The target is 50S ribosomal protein L14e from Bacillota: MEEYIGRIARSKAGRDKGGRFAIVGRADEAHVLIADGEAHRLAKPKKKKLMHLAFERARVEDIEALLALPGGVADAALRKALGQKEEGGIACPNQM

The starting binder is a nanobody, numbered sequentially along its chain: QVQLVESGGGLAQAGGSLRLSCAASGRTFSVALYAWFRQPPGKEREFVAAGSGRGSATYYADSVKGRFTISRDNAKNTVYLQMNSLKPEDTAVYYCAAKEATYTYNGDDYYYWGQGTQVTVSS

Predicted structure:
Amino acid sequence: MEEYIGRIARSKAGRDKGGRFAIVGRADEAHVLIADGEAHRLAKPKKKKLMHLAFERARVEDIEALLALPGGVADAALRKALGQKEEGGIACPNQM
Amino acid sequence: QVQLVESGGGLAQAGGSLRLSCAASGRTFSVALYAWFRQPPGKEREFVAAGSGRGSATYYADSVKGRFTISRDNAKNTVYLQMNSLKPEDTAVYYCAAKEATYTYNGDDYYYWGQGTQVTVSS
């Protein structure tokens, strides 16, 4: 369902526990597809049970535009939207 | 369903400016993203800039950040690329592209493309 797409959630379970993700698709009534542009890139999002997600108030603004971007650009934009710094942008050196 | 026509290309000197235009027609209300790509001589097409169909977000390649600005005039259904501080490396055929909204990621496929406009920057 479209109501979930663009929402941000944290995983409550599994290998991804504590990780922050965007909902980028729906698999079925109980499952969604999640991605973060890093561990789970947009080309291969992870299927996750809705009950294993804690939704935040924040959303990815204009998710439709983000999903329309070219591959690597889309993953970088997703990392930025989730609060991660881009390597080639304004990011500092690797902590020196 | 969406037709795109670029204009505004030409010859510029390094440090100069050009403004590219992309006139859109057809079912433009369903466009999620307008984008500019370029193909430098002997190189593959590369992403330059994009703007959401709603006008709420813009995206830029690192090589053009701070120099290029994408914008849109909704009344004219036209997308612009303002190119300032031009460098010889900006020499390329510039293409306007559009992609319809989808709730499923599909990579680079299914852009509507213009015919391209040549930009040449001399030193």
């Amino acid at each position: 369902m479209e109501e979930y797409i663009g929402r941000i959630a944290r995983s409550k379970a599994g290998r991804d526990k504590g990780g922050r993700f965007a909902i980028v698709g729906r698999a079925d009534e109980a499952h969604v597809l999640i991605a973060d542009g890093e561990a789970h890139r947009l080309a291969k999002p992870k299927k996750k049970k809705l009950m294993h997600l804690a939704f935040e108030r924040a959303r990815v603004e204009d998710i439709e535009a983000l999903l329309a971007l070219p591959g690597g650009v889309a993953d970088a934009a997703l990392r930025k939207a989730l609060g991660q710094k881009e390597e080639g942008g304004i990011a500092c050196p690797n902590q020196m | 369903q969406v037709q795109l026509v670029e204009s505004g290309g030409g010859l510029a000197q390094a440090g100069g400016s050009l403004r590219l235009s992309c006139a859109a027609s057809g079912r433009t209300f369903s466009v999620a993203l307008y984008a500019w790509f370029r193909q430098p001589p002997g190189k593959e097409r590369e992403f330059v800039a994009a703007g959401s169909g709603r006008g709420s977000a813009t995206y830029y390649a690192d090589s053009v950040k701070g120099r290029f600005t994408i914008s849109r005039d909704n009344a004219k259904n036209t997308v612009y690329l303002q190119m300032n501080s031009l460098k010889p490396e900006d020499t390329a055929v510039y293409y306007c592209a559009a992609k319809e909204a989808t709730y499923t990621y599909n990579g680079d496929d299914y852009y509507y493309w213009g015919q391209g406009t040549q930009v040449t920057v001399s030193s």

Every structure and effect on binding described here is a computed prediction, presumably a reasonable guess, and none has been measured.

The first round gives the binder phenylalanine in place of Leu33, threonine in place of Ser52, phenylalanine in place of Tyr103 and proline in place of Tyr105. The set is predicted to be severely damaging. Originally, Leu33 rests on the target's Ala65, Ala68 and Leu69, while Ser52, Tyr103 and Tyr105 hydrogen-bond to the target's Asp62, Glu64 and Gly71 backbone, respectively. Removing both tyrosine hydroxyls and forcing a proline into CDR3 could be costly, but the variant cannot be placed reliably, and no one mutation can be blamed.

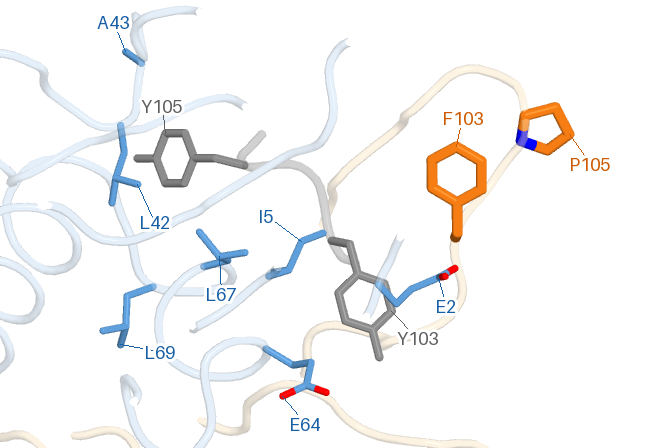
Phenylalanine in place of Tyr103 and proline in place of Tyr105, overlaid on the earlier pose, with old side chains gray, new ones orange, and target residues including Ile5, Leu42 and Glu64 blue. In every panel, a dashed line is a polar contact in that particular model; the text counts only contacts that most of the models share.

The next round, again from the starting nanobody, puts serine in place of Phe29, threonine in place of Ser56, proline in place of Ala57 and serine in place of Tyr103. This variant comes out ahead in the prediction and becomes the working design. In CDR2, Pro57 settles against the target's Glu61 and Asp62, where alanine made no lasting contact, although Thr56 gives up the serine's hydrogen bond to Asp62. Ser103 loses the bond to the target's Glu64 and only grazes its Ile5 and Val24, and binder position 29 stays out of the interface. Proline may help by stiffening the loop, but the gain belongs to the whole set.

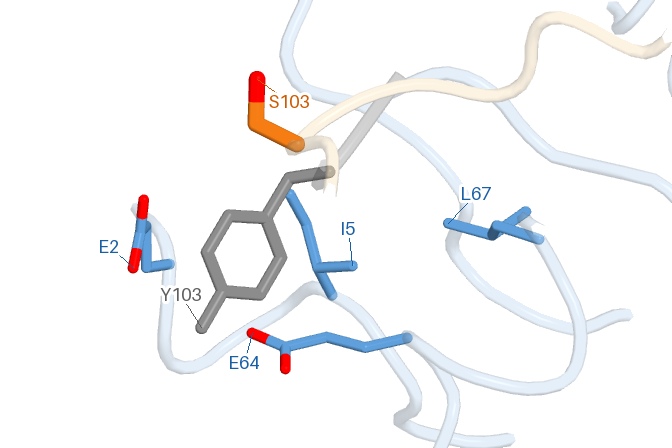
Serine in place of Tyr103, with the target's Glu2, Ile5, Glu64 and Leu67.

Serine in place of Asn106, in CDR3, is predicted to be tolerated, with no gain, and is not kept. Either small polar side chain just brushes the target's Leu67, so little seems to be at stake.

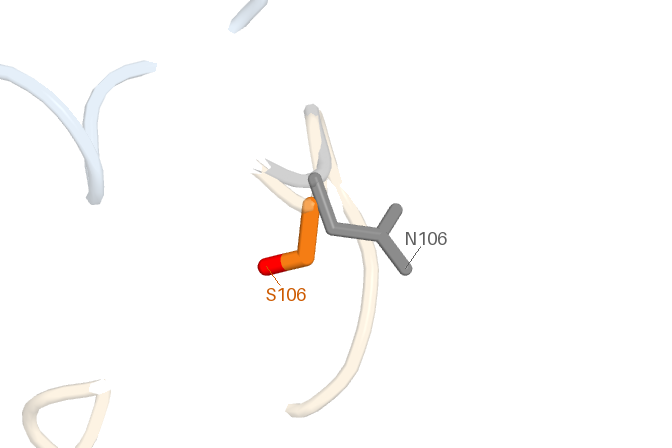
Serine in place of Asn106, with no target residue near enough to draw.

Valine in place of Thr104 comes out level with the working design, which keeps its threonine. The mutation trades a hydroxyl for a methyl at a CDR3 position where neither residue steadily touches the target.

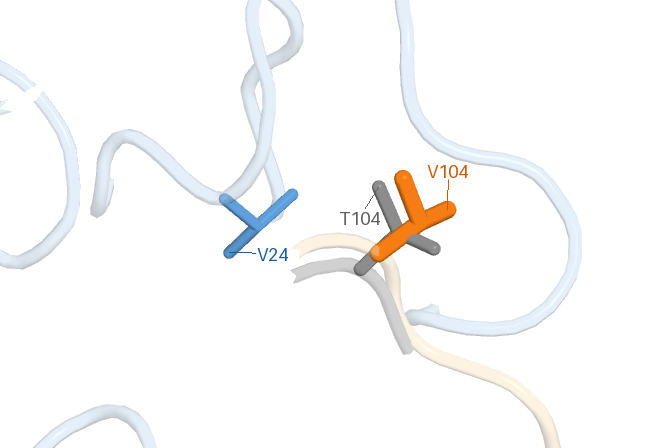
Valine in place of Thr104, with the target's Val24.

The fifth round combines glycine in place of Arg54, leucine in place of Tyr59, leucine in place of Tyr105 and isoleucine in place of Tyr111. It falls far behind in the prediction. In the working design, Arg54 forms a salt bridge with the target's Asp62, Tyr59 lies against its Leu69 and Ala77, and Tyr105 and Tyr111 hydrogen-bond to its backbone at Gly71 and Ala68. None of the new side chains can supply those polar interactions, which may matter, though the variant yields no trustworthy pose to examine.

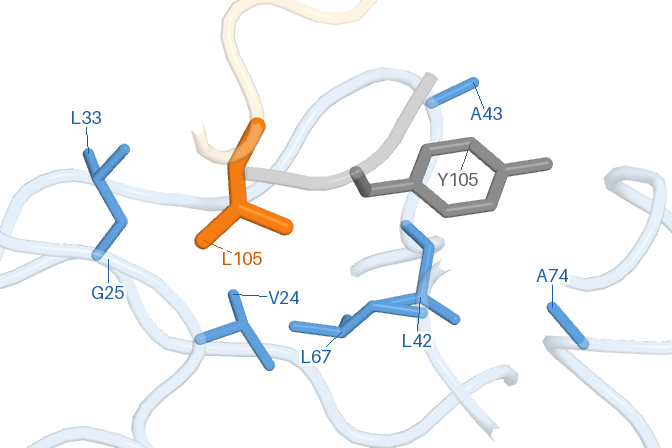
Leucine in place of Tyr105, with target residues including Leu42, Ala43, Leu67 and Ala74.

Next come phenylalanine in place of Ala32, glutamine in place of Leu33, asparagine in place of Pro57 and arginine in place of Gly107. Together they are predicted to be very damaging. Locally, some changes look attractive: Phe32 spreads over the target's Glu64, Ala65 and Ala68, and Gln33 and Asn57 hydrogen-bond to its backbone at Ala65 and Glu61. But Leu33's nonpolar packing is gone, Arg107 finds no partner, and the nanobody shifts. Its Tyr105 loses the target's Leu42 and Ala43 and the bond to Gly71, so the new contacts seem to come at the expense of better ones.

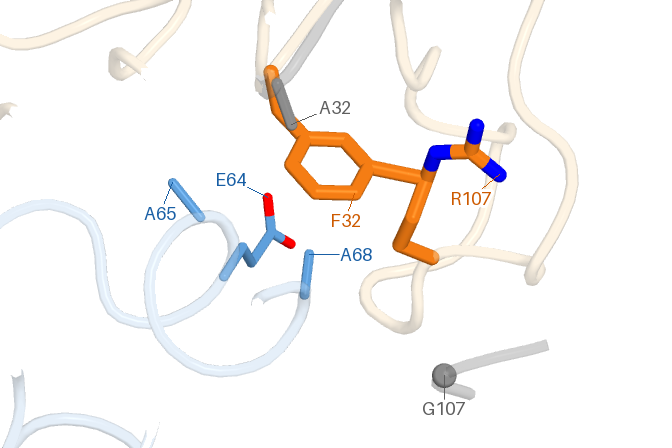
Arginine in place of Gly107 and phenylalanine in place of Ala32, with the old binder overlaid on the new pose beside the target's Glu64, Ala65 and Ala68.

Glycine in place of Tyr110 is predicted to be advantageous and is carried into the working design. Neither residue holds a steady contact with the target, so the contacts do not explain the gain. Possibly, dropping the ring and freeing the backbone lets CDR3 seat its neighbouring Asp108 and Tyr111 more comfortably.

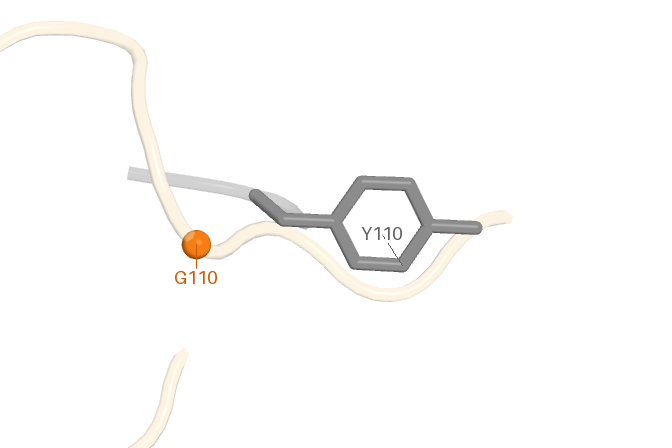
Glycine in place of Tyr110, with no target residue close enough to show.

The eighth round introduces tyrosine in place of Ser52, phenylalanine in place of Lys99, asparagine in place of Ala101 and asparagine in place of Gly107. The prediction puts it far behind. Tyr52 leans on the target's Asp62 and Ala65 without the serine's hydrogen bond, and Phe99 covers more of the target helix than lysine did. Asn101 only skims the target's Glu64, which alanine packed against, and Asn107 makes no stable contact. The binder moves, and its Ala32, Leu33 and Pro57 each lose packing, suggesting too much bulk for this close-fitting face.

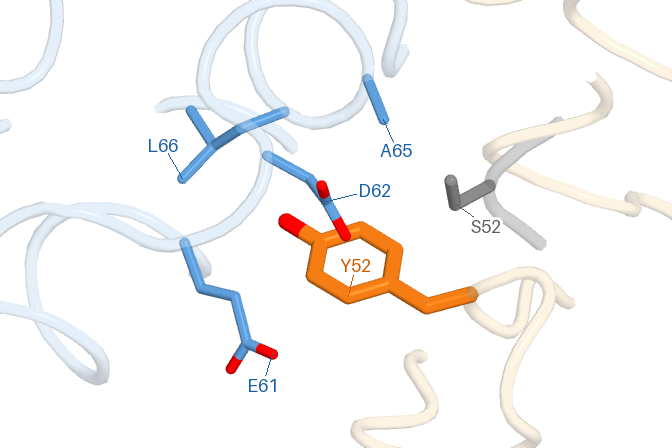
Tyrosine in place of Ser52, with the target's Glu61, Asp62, Ala65 and Leu66.

Valine in place of Lys99, on its own, is predicted to be strongly damaging. From the base of CDR3, valine still meets the target's Ala68, as lysine did. Elsewhere, the binder's Tyr105 slips off the target's Ala74, and its Thr56 gains a hydrogen bond to the target's Glu61. These modest changes hardly account for the loss; lysine's reach, flexibility or positive charge near an acidic stretch of target may be what matters.

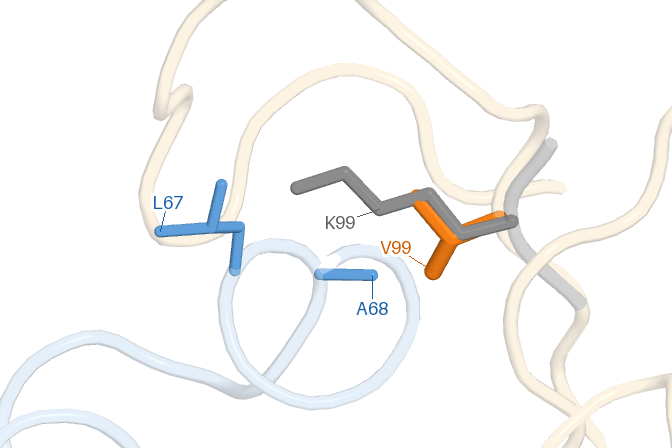
Valine in place of Lys99, with the target's Leu67 and Ala68.

The following round has tryptophan in place of Ala50, tyrosine in place of Lys99, histidine in place of Ala101 and valine in place of Tyr105. It comes out far behind in the prediction, with no dependable pose. Rings now occupy positions that lay against the target's Leu69, Ala68 and Glu64, while valine is probably too short to span the patch Tyr105 covered. Crowding and lost packing are both plausible, and cannot be separated here.

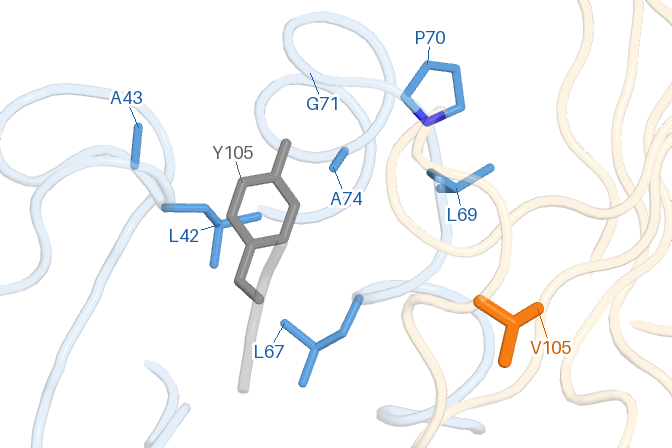
Valine in place of Tyr105, overlaid on the earlier pose, with target residues including Leu42, Leu67, Gly71 and Ala74.

With valine in place of Leu33, in CDR1, the predicted damage is large. The shorter side chain keeps the target's Ala65 and Ala68 but no longer reaches its Leu69. The binder's Pro57 also comes away from the target's Glu61 and Asp62, and its Asp108 from the target's Pro70. Being hydrophobic is apparently not enough here without leucine's length and shape.

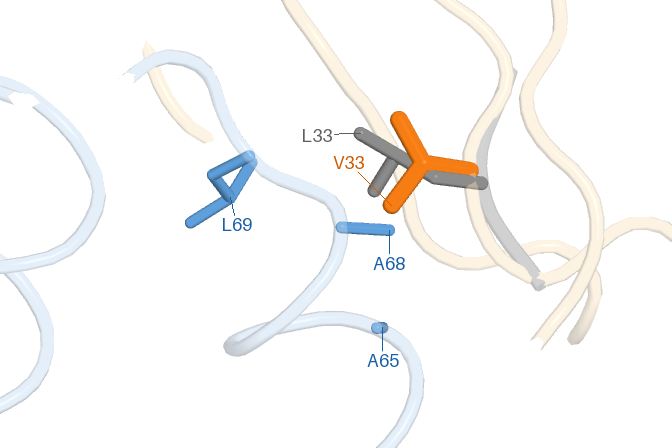
Valine in place of Leu33, with the target's Ala65, Ala68 and Leu69.

Lysine in place of Thr56 is predicted to be tolerated but no better, and is not adopted. One might expect a salt bridge with the target's Glu61 or Asp62, yet lysine, like threonine, makes only glancing contact with them.

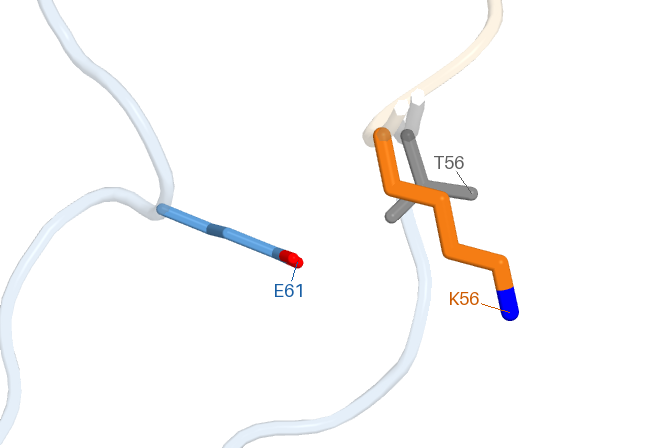
Lysine in place of Thr56, with the target's Glu61.

Threonine in place of Lys99 lands far behind the working design in the prediction. It scarcely reaches the target's Ala68. The binder's Ala101 leaves the target's Glu64, and its Asp108 loses a hydrogen bond to the target's Gly71 backbone, although its Arg54 gains a salt bridge to the target's Asp62. Threonine, like valine, is short, uncharged and branched close to the backbone, and either may unsettle the way CDR3 lies on the target.

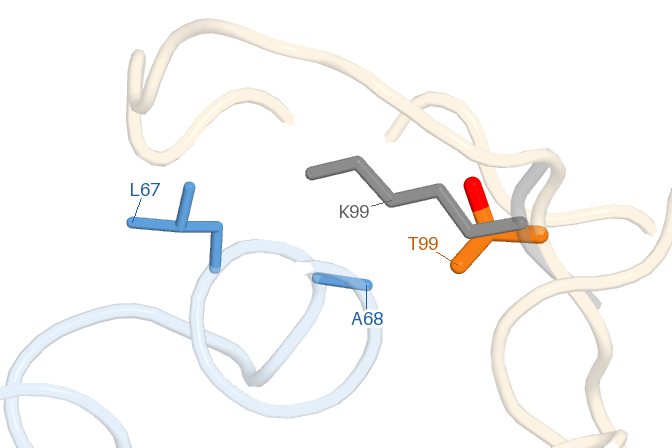
Threonine in place of Lys99, with the target's Leu67 and Ala68.

Glutamine in place of Tyr105 is predicted to be damaging. The tyrosine nestles among the target's Leu42, Ala43, Leu67 and Ala74 and hydrogen-bonds to its Gly71 backbone, whereas glutamine holds on to nothing steadily. The binder's Pro57 and Ala101 lose some packing too. This isolated mutation suggests that a polar tip is of little use without a ring to seat it on the nonpolar patch.

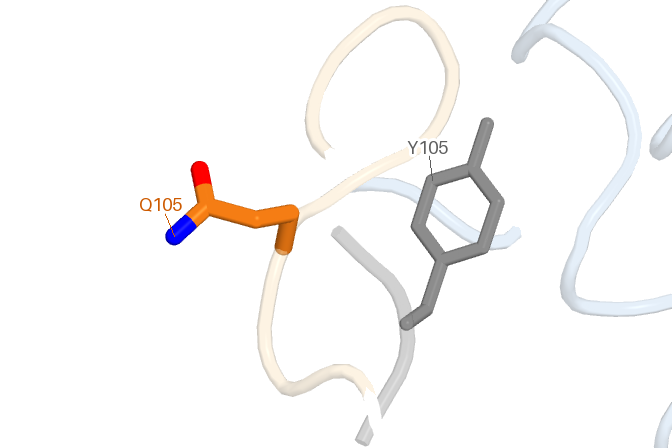
Glutamine in place of Tyr105, with the old binder overlaid on the new pose and no target residue near enough to draw.

Another round brings proline in place of Ala32, arginine in place of Ser52, leucine in place of Arg54 and arginine in place of Tyr105. The combination is predicted to be severely damaging. Arg52 forms salt bridges with the target's Asp62 and Glu64, but Pro32 and Leu54 sit out of contact, and Arg105 retains only the target's Leu67. The nanobody is displaced, loosening the packing of its Leu33 and Pro57. Pairing charges does not appear to make up for the poorer fit.

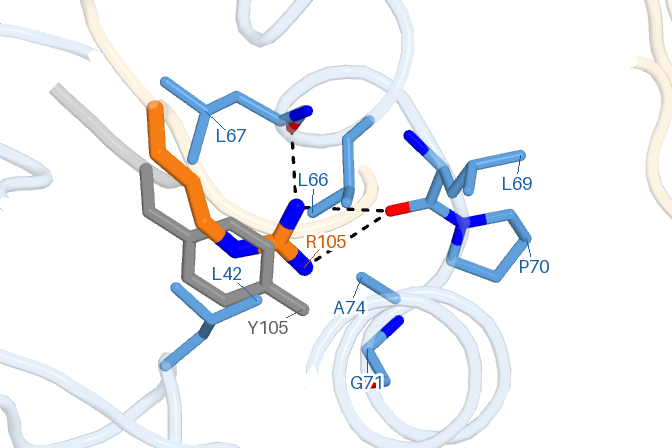
Arginine in place of Tyr105, with target residues including Leu42, Leu67, Gly71 and Ala74.

Tyrosine in place of Ser52, this time alone, comes out far behind in the prediction. The ring lies across the target's Asp62, Ala65, Leu66 and Leu69, but the hydrogen bond to Asp62 is gone. Despite some gains nearby, the binder's Ala32, Leu33 and Phe37 lose the target's Glu64, Ala65 and Pro70, respectively. The ring probably acts as a wedge where serine allowed a close approach.

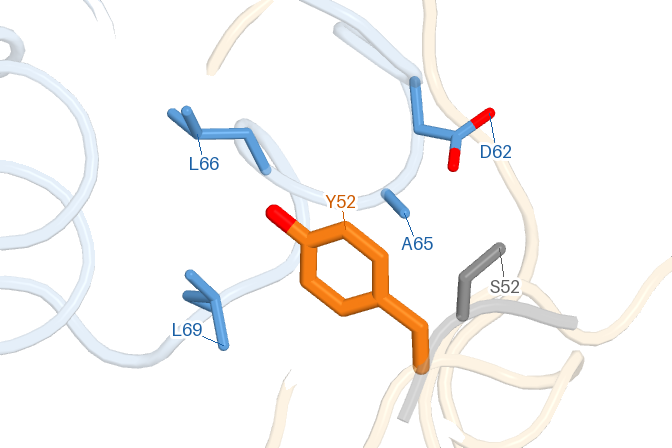
Tyrosine in place of Ser52, with the target's Asp62, Ala65, Leu66 and Leu69.

Tryptophan in place of Ala32 is predicted to be highly damaging. For all its size, it rests only on the target's Glu64, as alanine did, and the binder's Ala101 loses its own contact there. New polar links from the binder's Arg54 and Lys99 to the target's Asp62 and Ala68 backbone do not compensate. The contacts explain this only partly, but a small residue may let CDR1 and CDR3 share that part of the helix.

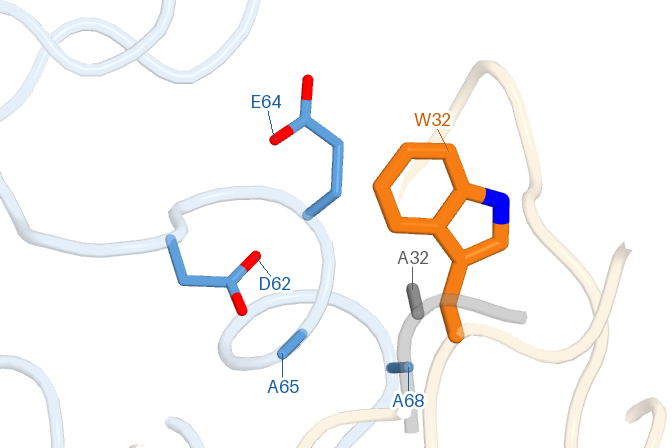
Tryptophan in place of Ala32, with the target's Asp62, Glu64, Ala65 and Ala68.

The best design overall is therefore the working design from the seventh round. It carries serine in place of Phe29, threonine in place of Ser56, proline in place of Ala57, serine in place of Tyr103 and glycine in place of Tyr110. It comes out far ahead of the starting nanobody in the prediction, with a confidently modelled interface.

Its sequence is: QVQLVESGGGLAQAGGSLRLSCAASGRTSSVALYAWFRQPPGKEREFVAAGSGRGTPTYYADSVKGRFTISRDNAKNTVYLQMNSLKPEDTAVYYCAAKEATSTYNGDDGYYWGQGTQVTVSS

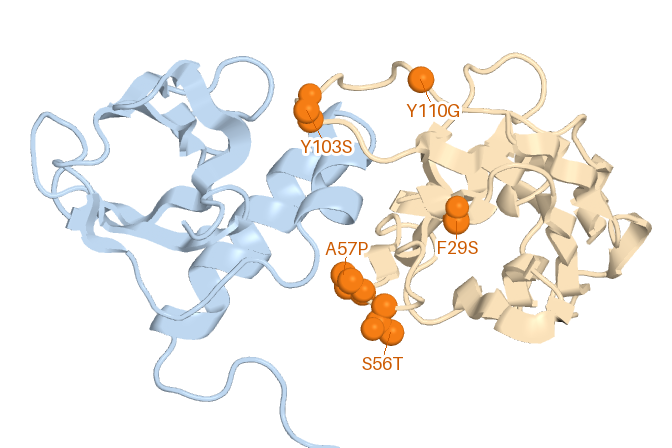
The whole final complex, with the target pale blue, the binder pale orange and the side chains that differ from the start as orange spheres.

What the predictions favor against this target is a binder that fits closely along its stretch from Glu61 to Ala77 and reaches its Leu42 and Ala43. The single mutations argue for a small residue at binder position 32, leucine at 33, a compact hydrogen-bonding serine at 52, a long, flexible lysine at 99, and tyrosine at 105 to combine nonpolar packing with a bond to the target backbone. The binder's Phe37, Phe47, Pro57, Tyr59 and Ala101 add packing, and its Asp108 and Tyr111 bond to the target backbone, though none of these was changed alone. Glycine is favored over tyrosine at binder position 110 despite making no steady contact, and positions 56, 104 and 106 accept the mutations tried without benefit. The predictions disfavor large rings at 32 or 52, shorter branched side chains at 33 or 99, and losing the tyrosine at 105, and they repeatedly penalize new contacts that come at the cost of the existing fit.